Engineer: The target is the dynamin-like helical domain-containing protein from Helicobacter pylori.

Target sequence: MILAKNPVTRPFALILQGLKPLLKDLLTLLPNIIASFFRNEEKERAKLENLIEVKVIPEVQYKLKKVLPGLFNECLENSLKGLKDRCELEITHKKQEIALAQKEKEKHLNDLENQKQILENKINALSDLEQQYLKD

Starting minibinder: SIIRELFSQVKSAKEFPKTLATVAVVIRVLAVIKAEFSDEPLIQAALELIIEEAKEEAREAGRRALGSERGEEYVERKLRIFARQ

Co-folded model of the target and the binder:
């Protein structure tokens, strides 16, 4: 599942997996209630709401309380580890980028120093030549 | 998903309203349960994702069964009535 691969969304995936049996139970328990609802929507609405509040909701709460605490704790621990691992990876990548940038800066400075030396040598050579001309 | 599978089993336009009503009642129950877990942000988010996925699957199934505009209008009306959405 795509949500299970991302450390930020992995908690939702685990909780959603834990909620799947709940959906299946609801889909199998309600058909007769729903058929009554279609025959007489207004008359059956009070019956539907009472059945939901008295029978369905307590059963669902019981199942959620039994199933989800372990999944929540595992999910939280995995999410925290995933975020920590991601932060460490980003720090490593940034250090590598900085080291590469420092190497490029050092190379460029060396190139500029070499160019400066070449120009100084040419200036000195021209100065020497100028001095020789003035003597002759 | 379970909801997508349920709508895929609808073979006729006559059966779509019954299946939609089933899904709408599931949405109603999940919305009430979501309110019961107001202090649990991850459970809240998971239930909201399930609810919104179910609504979108219903809209898609409605578009298939009744056409794009008519199907969406029908689904929205039934979700308002049955699911209080």
């Amino acid at each position: 599942m795509i949500l299970a691969k991302n450390p930020v969304t992995r908690p939702f995936a685990l909780i959603l997996q834990g909620l799947k049996p709940l959906l299946k139970d609801l889909l199998t328990l309600l058909p007769n209630i729903i058929a009554s609802f279609f025959r007489n929507e207004e008359k059956e609405r009070a019956k539907l709401e009472n059945l939901i509040e008295v029978k369905v909701i307590p059963e669902v709460q019981y199942k959620l309380k039994k199933v989800l605490p372990g999944l929540f704790n595992e999910c939280l621990e995995n999410s925290l580890k995933g975020l920590k691992d991601r932060c460490e990876l980003e720090i490593t990548h940034k250090k590598q980028e900085i080291a590469l940038a420092q190497k490029e800066k050092e190379k460029h400075l060396n190139d500029l120093e070499n160019q400066k030396q070449i120009l100084e040598n040419k200036i000195n050579a021209l100065s020497d030549l100028e001095q020789q001309y003035l003597k002759d | 998903s379970i909801i997508r599978e349920l709508f895929s089993q609808v073979k006729s336009a006559k059966e779509f309203p019954k299946t939609l009503a089933t899904v709408a009642v599931v949405i109603r129950v999940l919305a009430v349960i979501k309110a019961e877990f107001s202090d649990e942000p991850l459970i809240q988010a998971a239930l909201e994702l399930i609810i919104e996925e179910a609504k979108e699957e219903a809209r898609e199934a409605g578009r298939r069964a009744l056409g794009s505009e008519r199907g969406e209008e029908y689904v929205e009306r039934k979700l308002r009535i049955f699911a209080r959405q």

Analyst: All structures and outcomes here are computed predictions, not measurements.

Engineer: The first step puts aspartate in place of the binder's Ile81, which grazes target Arg45 from helix 4. What happens?

Analyst: The ranking is about the same, so the starting design remains the parent, the best design so far. Asp81 makes a backbone hydrogen bond with target Arg45, but contacts with target Ile34 and Phe72 disappear elsewhere, perhaps offsetting it.

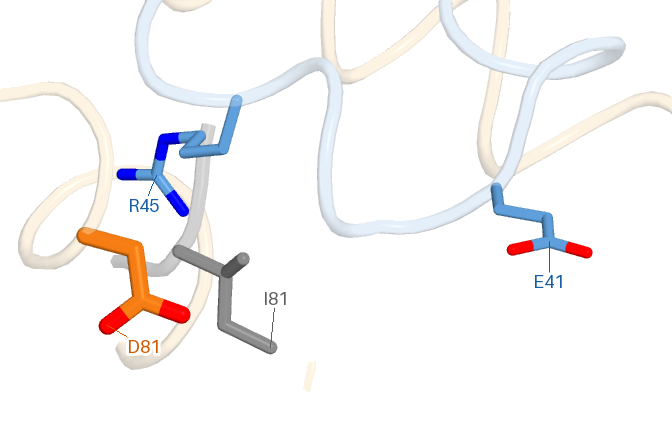
Aspartate in place of Ile81, with the old side chain gray, the new one orange, and target Glu41 and Arg45 blue. In every panel, a dashed line is a polar contact in that particular model; only those that persist from model to model count as bonds in the text.

Engineer: What about leucine in place of Val25, which rests against target Leu30 from helix 2?

Analyst: That is a predicted loss. The binder can no longer be placed reliably, which suggests that the longer side chain does not fit here.

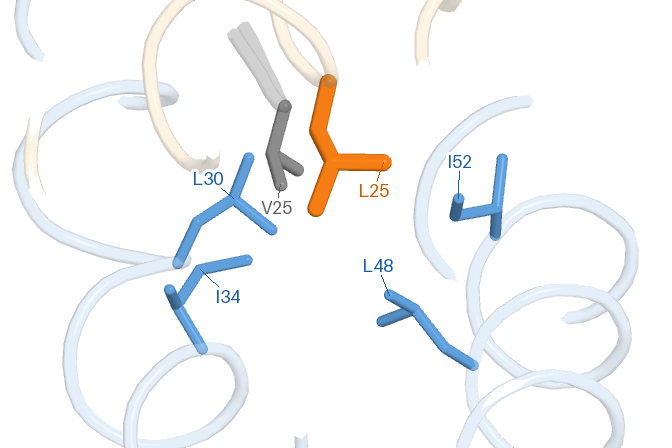
Leucine in place of Val25, with target Leu30, Ile34, Leu48 and Ile52.

Engineer: And tyrosine in place of Ile3, a helix 1 residue with no consistent target contact?

Analyst: It ranks higher and becomes the parent. Tyr3 brushes target Leu23 and Leu27, while binder Thr22 loses target Ile34. The ring may cover the edge of this hydrophobic patch, though such light contact is only a partial explanation.

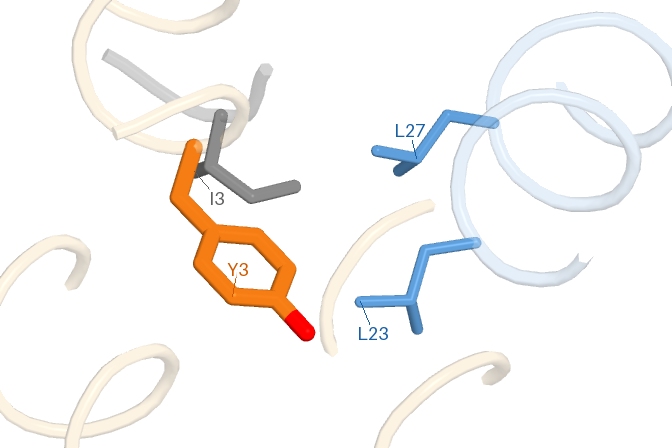
Tyrosine in place of Ile3, beside target Leu23 and Leu27.

Engineer: In helix 3, binder Ala45 lies against target Phe12. How does phenylalanine in place of Ala45 fare?

Analyst: The calculation disfavors it. No dependable binding arrangement emerges, possibly because a second ring cannot fit where a methyl group meets Phe12.

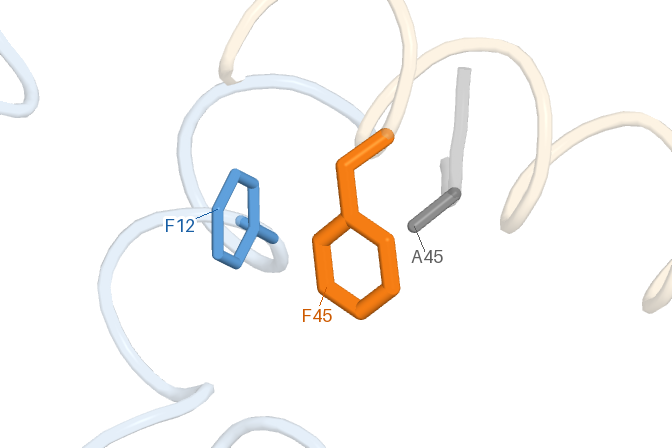
Phenylalanine in place of Ala45, beside target Phe12.

Engineer: What about alanine in place of Val26, which touches target Leu26 and Leu27 from helix 2?

Analyst: This is a predicted gain, and it is carried forward. Ala26 keeps target Leu26, which binder Leu30 now reaches too. Binder Leu49 picks up target Leu16, although binder Ile33 loses target Leu64. A smaller side chain may let the neighboring residues settle closer.

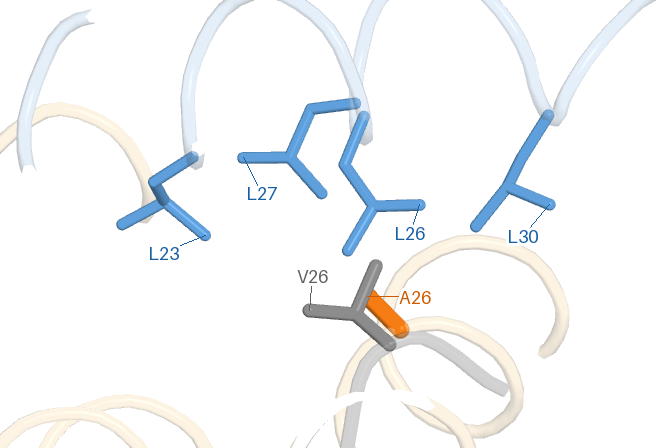
Alanine in place of Val26, among target Leu23, Leu26, Leu27 and Leu30.

Engineer: A turn along, binder Val29 contacts target Leu26, Val56, Ile57 and Val60. What does isoleucine in place of Val29 do?

Analyst: It ranks far lower. Ile29 trades target Val56 for target Leu30, and contacts with target Ile52 and Phe12 vanish elsewhere. In a snug pocket, even one extra carbon may shift the binder.

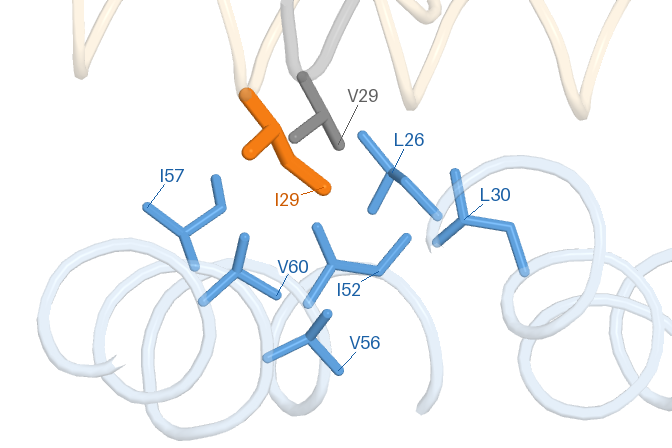
Isoleucine in place of Val29, among target Leu26, Leu30, Ile52, Val56, Ile57 and Val60.

Engineer: And tyrosine in place of Lys18, which leans on target Phe38 early in helix 2?

Analyst: That variant is expected to be a weaker binder. Tyr18 contacts target Ala35 instead, probably a poor exchange for laying lysine's flexible carbon chain against an aromatic ring.

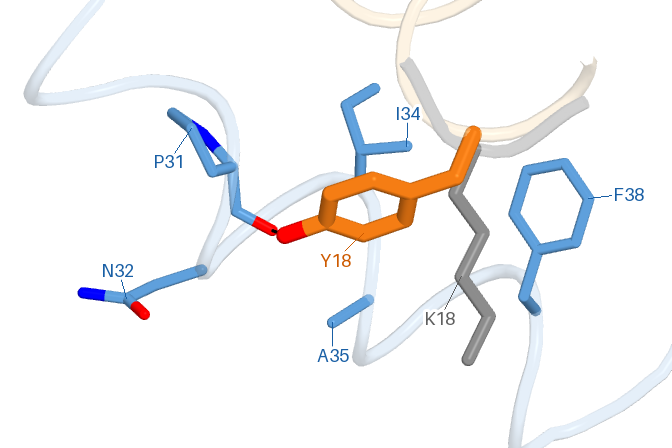
Tyrosine in place of Lys18, near target Pro31, Asn32, Ile34, Ala35 and Phe38.

Engineer: Binder Ala21 also meets target Phe38. What comes of leucine in place of Ala21?

Analyst: There is little change in rank, and the parent stays. Leu21 reaches target Ile34, Phe37 and Leu48, and binder Leu47 gains target Leu19. Leu21 gives up the Phe38 contact, however, which may cancel any benefit.

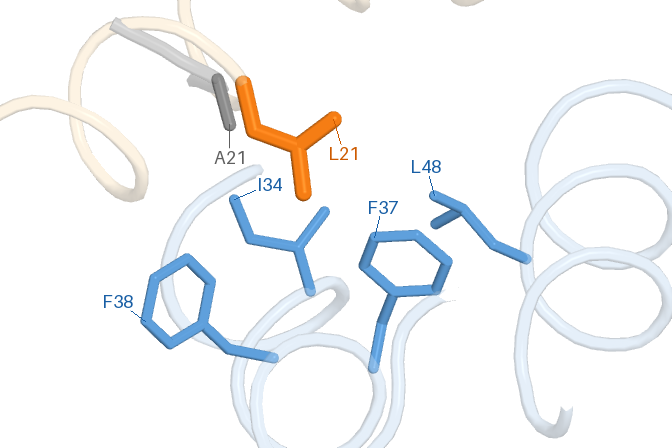
Leucine in place of Ala21, with target Ile34, Phe37, Phe38 and Leu48.

Engineer: In helix 3, binder Ile50 touches target Leu16, Leu19 and Leu23. What about tyrosine in place of Ile50?

Analyst: The calculation favors it, making it the new parent. Tyr50 retains target Leu16 and Leu23 and hydrogen bonds to the Leu16 backbone. Binder Ile2 also gains target Lys20, and binder Ile43 gains target Ile15. Tyrosine plausibly suits the site because its ring preserves packing while its hydroxyl adds a polar anchor.

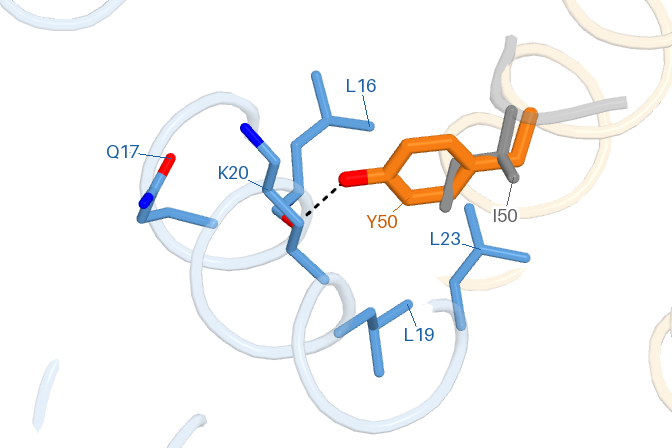
Tyrosine in place of Ile50, with target Leu16, Gln17, Leu19, Lys20 and Leu23.

Engineer: The next step is isoleucine in place of Thr22, which sits on target Leu30 and Pro31 from helix 2. How does it rank?

Analyst: Lower than the parent. Ile22 adds target Ile34, but binder Ala21 loses that residue and binder Pro17 loses target Phe38. The added bulk seems to displace its neighbors.

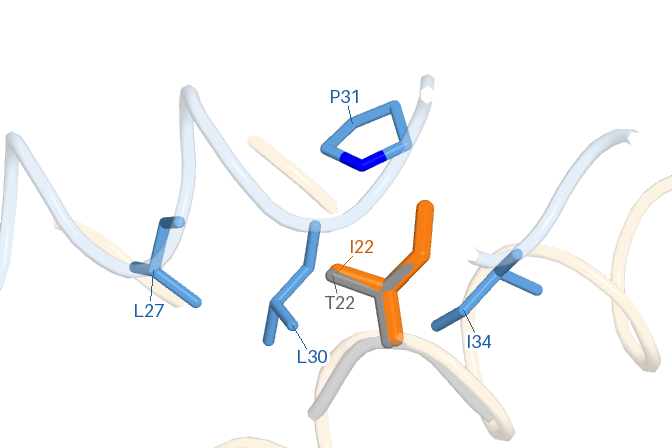
Isoleucine in place of Thr22, near target Leu27, Leu30, Pro31 and Ile34.

Engineer: And arginine in place of Leu49, a helix 3 contact for target Phe12 and Leu16?

Analyst: The result is roughly level, and the substitution is not kept. Arg49 holds both contacts, presumably using its carbon chain much as leucine does while its charge stays exposed.

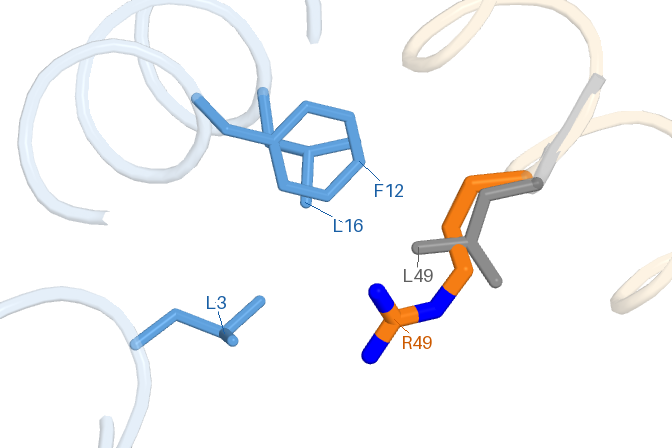
Arginine in place of Leu49, with target Leu3, Phe12 and Leu16.

Engineer: The binder's own Phe37, in a loop, lies against target Leu64 and Leu68. What about tyrosine in place of Phe37?

Analyst: It is essentially a tie, so phenylalanine stays. The ring keeps the same partners, and the hydroxyl appears to add nothing.

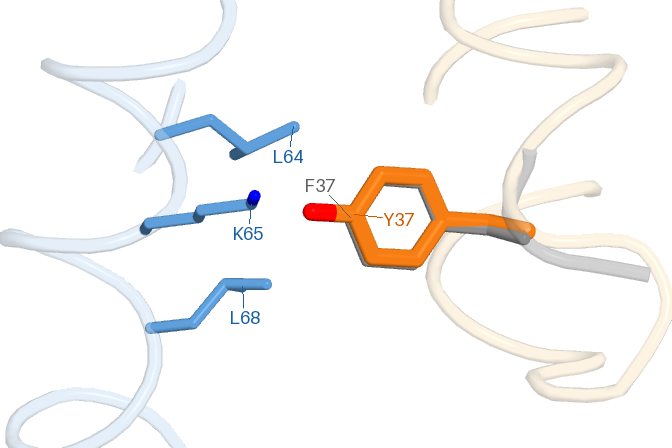
Tyrosine in place of binder Phe37, beside target Leu64, Lys65 and Leu68.

Engineer: Back at the contact with target Phe38, what does valine in place of Lys18 do?

Analyst: It brings a predicted loss. Val18 still touches Phe38, so the contacts do not explain it. With tyrosine also disfavored, lysine's flexibility, charge or greater tendency to form a helix may matter.

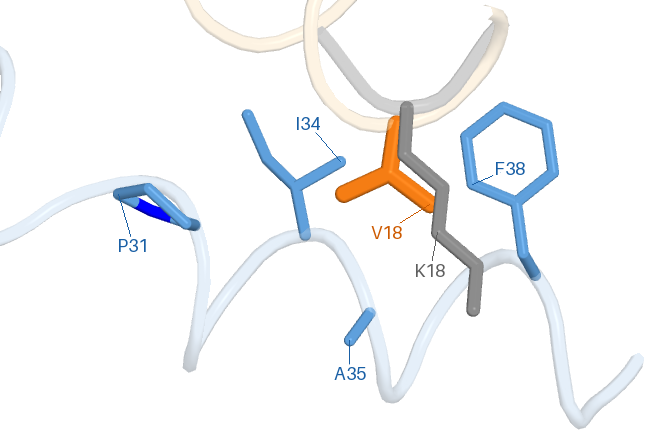
Valine in place of Lys18, near target Pro31, Ile34, Ala35 and Phe38.

Engineer: Binder Arg28, in helix 2, forms salt bridges with target Glu49 and Glu53 and rests on target Ile52. How about methionine in place of Arg28?

Analyst: It is expected to be a much weaker binder, and its position on the target becomes uncertain. Methionine is long but uncharged, so the missing salt bridges are the likely cause.

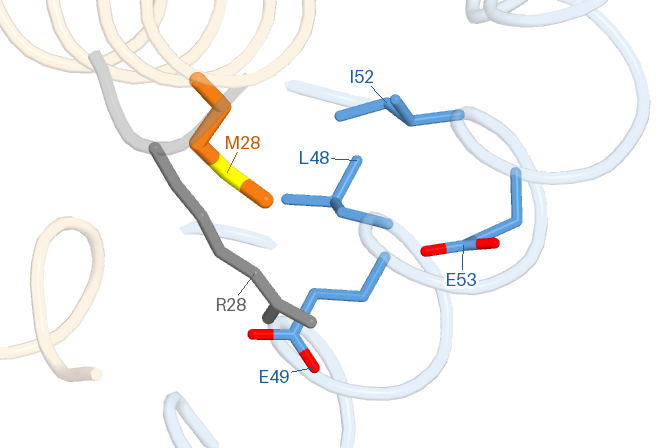
Methionine in place of Arg28, with target Leu48, Glu49, Ile52 and Glu53.

Engineer: What about glutamine in place of Ala26, next to target Leu26?

Analyst: That is a large predicted loss, with no well-defined complex. Alanine also outranks valine here, so space is probably tight, and a polar amide would be poorly suited to the surrounding leucines.

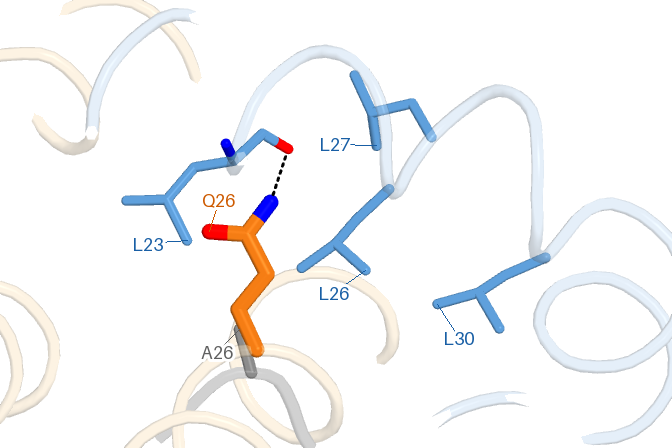
Glutamine in place of Ala26, among target Leu23, Leu26, Leu27 and Leu30.

Engineer: Binder Ile43, in helix 3, meets target Ile15, Leu68 and Phe72. What follows from aspartate in place of Ile43?

Analyst: The calculation strongly disfavors it and finds no convincing placement. Burying a negative charge among those hydrophobic side chains would likely be costly.

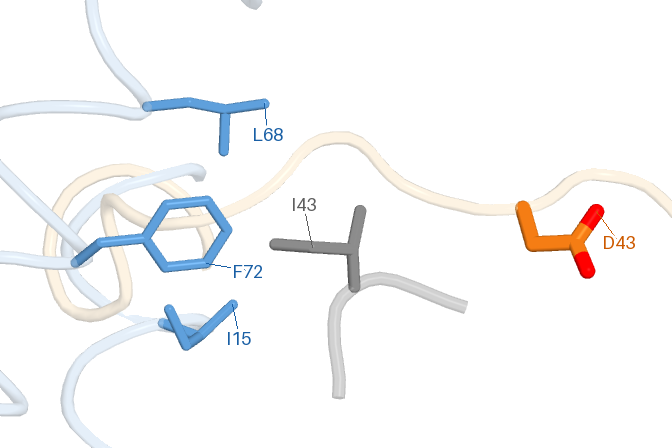
Aspartate in place of Ile43, overlaid on the parent's pose, with target Ile15, Leu68 and Phe72.

Engineer: And aspartate in place of Phe82, which contacts target Phe37 from helix 4?

Analyst: It ranks lower. Asp82 finds no lasting partner, and binder Ala21 loses target Ile34. The aromatic pairing probably helps secure this end of the interface.

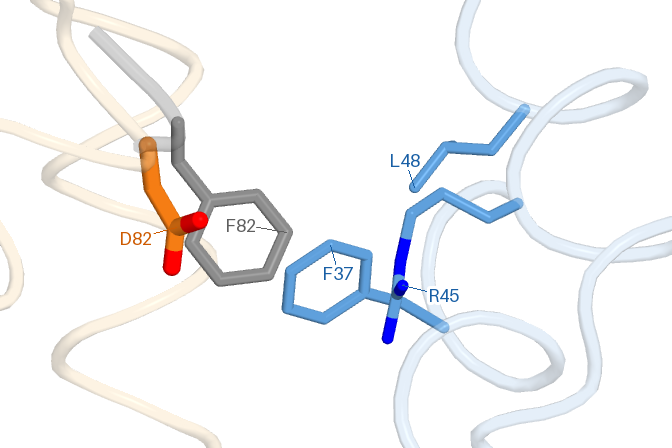
Aspartate in place of Phe82, near target Phe37, Arg45 and Leu48.

Engineer: What does glutamine in place of Arg28 do, where arginine engages target Glu49, Glu53 and Ile52?

Analyst: It ranks far below the parent. Gln28 makes no stable contact, and binder Arg84 loses its own salt bridge to target Glu49, although binder Gln85 now touches that residue. Together with the methionine result, this suggests that the site needs positive charge, with neither length nor polarity being enough.

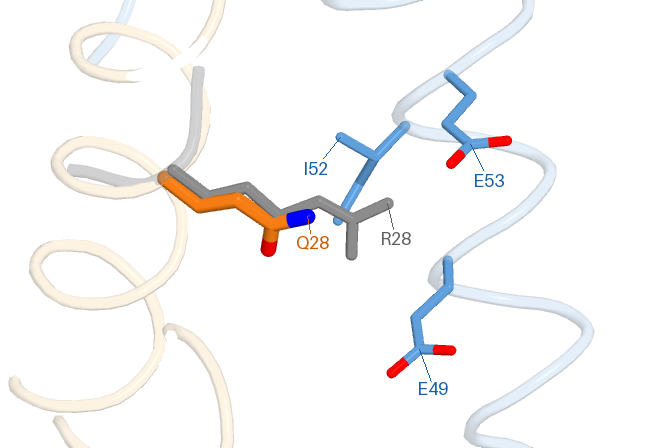
Glutamine in place of Arg28, with target Glu49, Ile52 and Glu53.

Engineer: How about valine in place of Ile43, against target Ile15, Leu68 and Phe72?

Analyst: The ranking hardly moves, and the parent is retained. Val43 loses Ile15 but keeps the others, while binder Glu40 gains target Phe72 and binder Leu42 gains target Pro11. Given the aspartate result, hydrophobic character seems to matter more here than exact size.

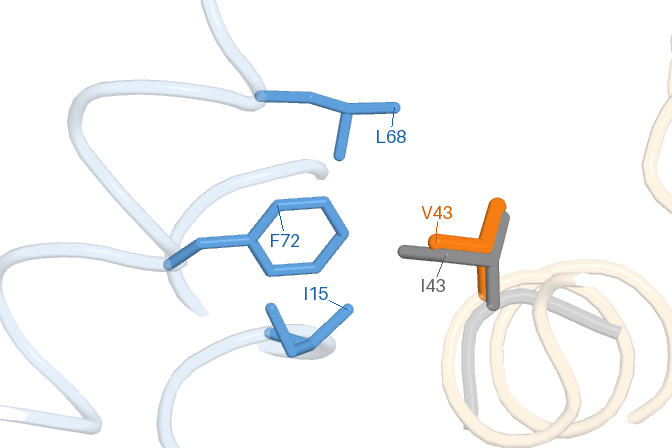
Valine in place of Ile43, with target Ile15, Leu68 and Phe72.

Engineer: Which design is best overall?

Analyst: The one combining tyrosine in place of Ile3, alanine in place of Val26 and tyrosine in place of Ile50. It ranks far higher than the start, and its interface is predicted with confidence.

Its sequence: SIYRELFSQVKSAKEFPKTLATVAVAIRVLAVIKAEFSDEPLIQAALELYIEEAKEEAREAGRRALGSERGEEYVERKLRIFARQ

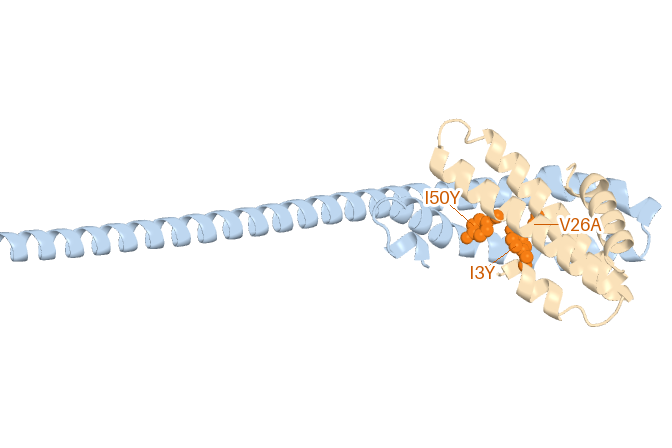
The whole final complex, with the target pale blue, the binder pale orange, and binder Tyr3, Ala26 and Tyr50 as orange spheres.

Engineer: So what does this target want from a binder?

Analyst: The predictions favor a closely fitted hydrophobic face with a charged anchor. On binder helix 2, that means arginine at 28 for target Glu49 and Glu53, a small alanine at 26, and valines at 25 and 29. On helix 3, they favor isoleucine or valine at 43, alanine at 45 against target Phe12, and tyrosine at 50 to reach the backbone of target Leu16. Around that core, binder Tyr3, Lys18 and Phe82 outrank the alternatives tried, while position 21 tolerates leucine, 37 tyrosine and 49 arginine.

The calculation disfavors extra bulk at binder positions 22, 25, 26, 29 and 45, aspartate at the hydrophobic contacts made by 43 and 82, and a neutral side chain at 28.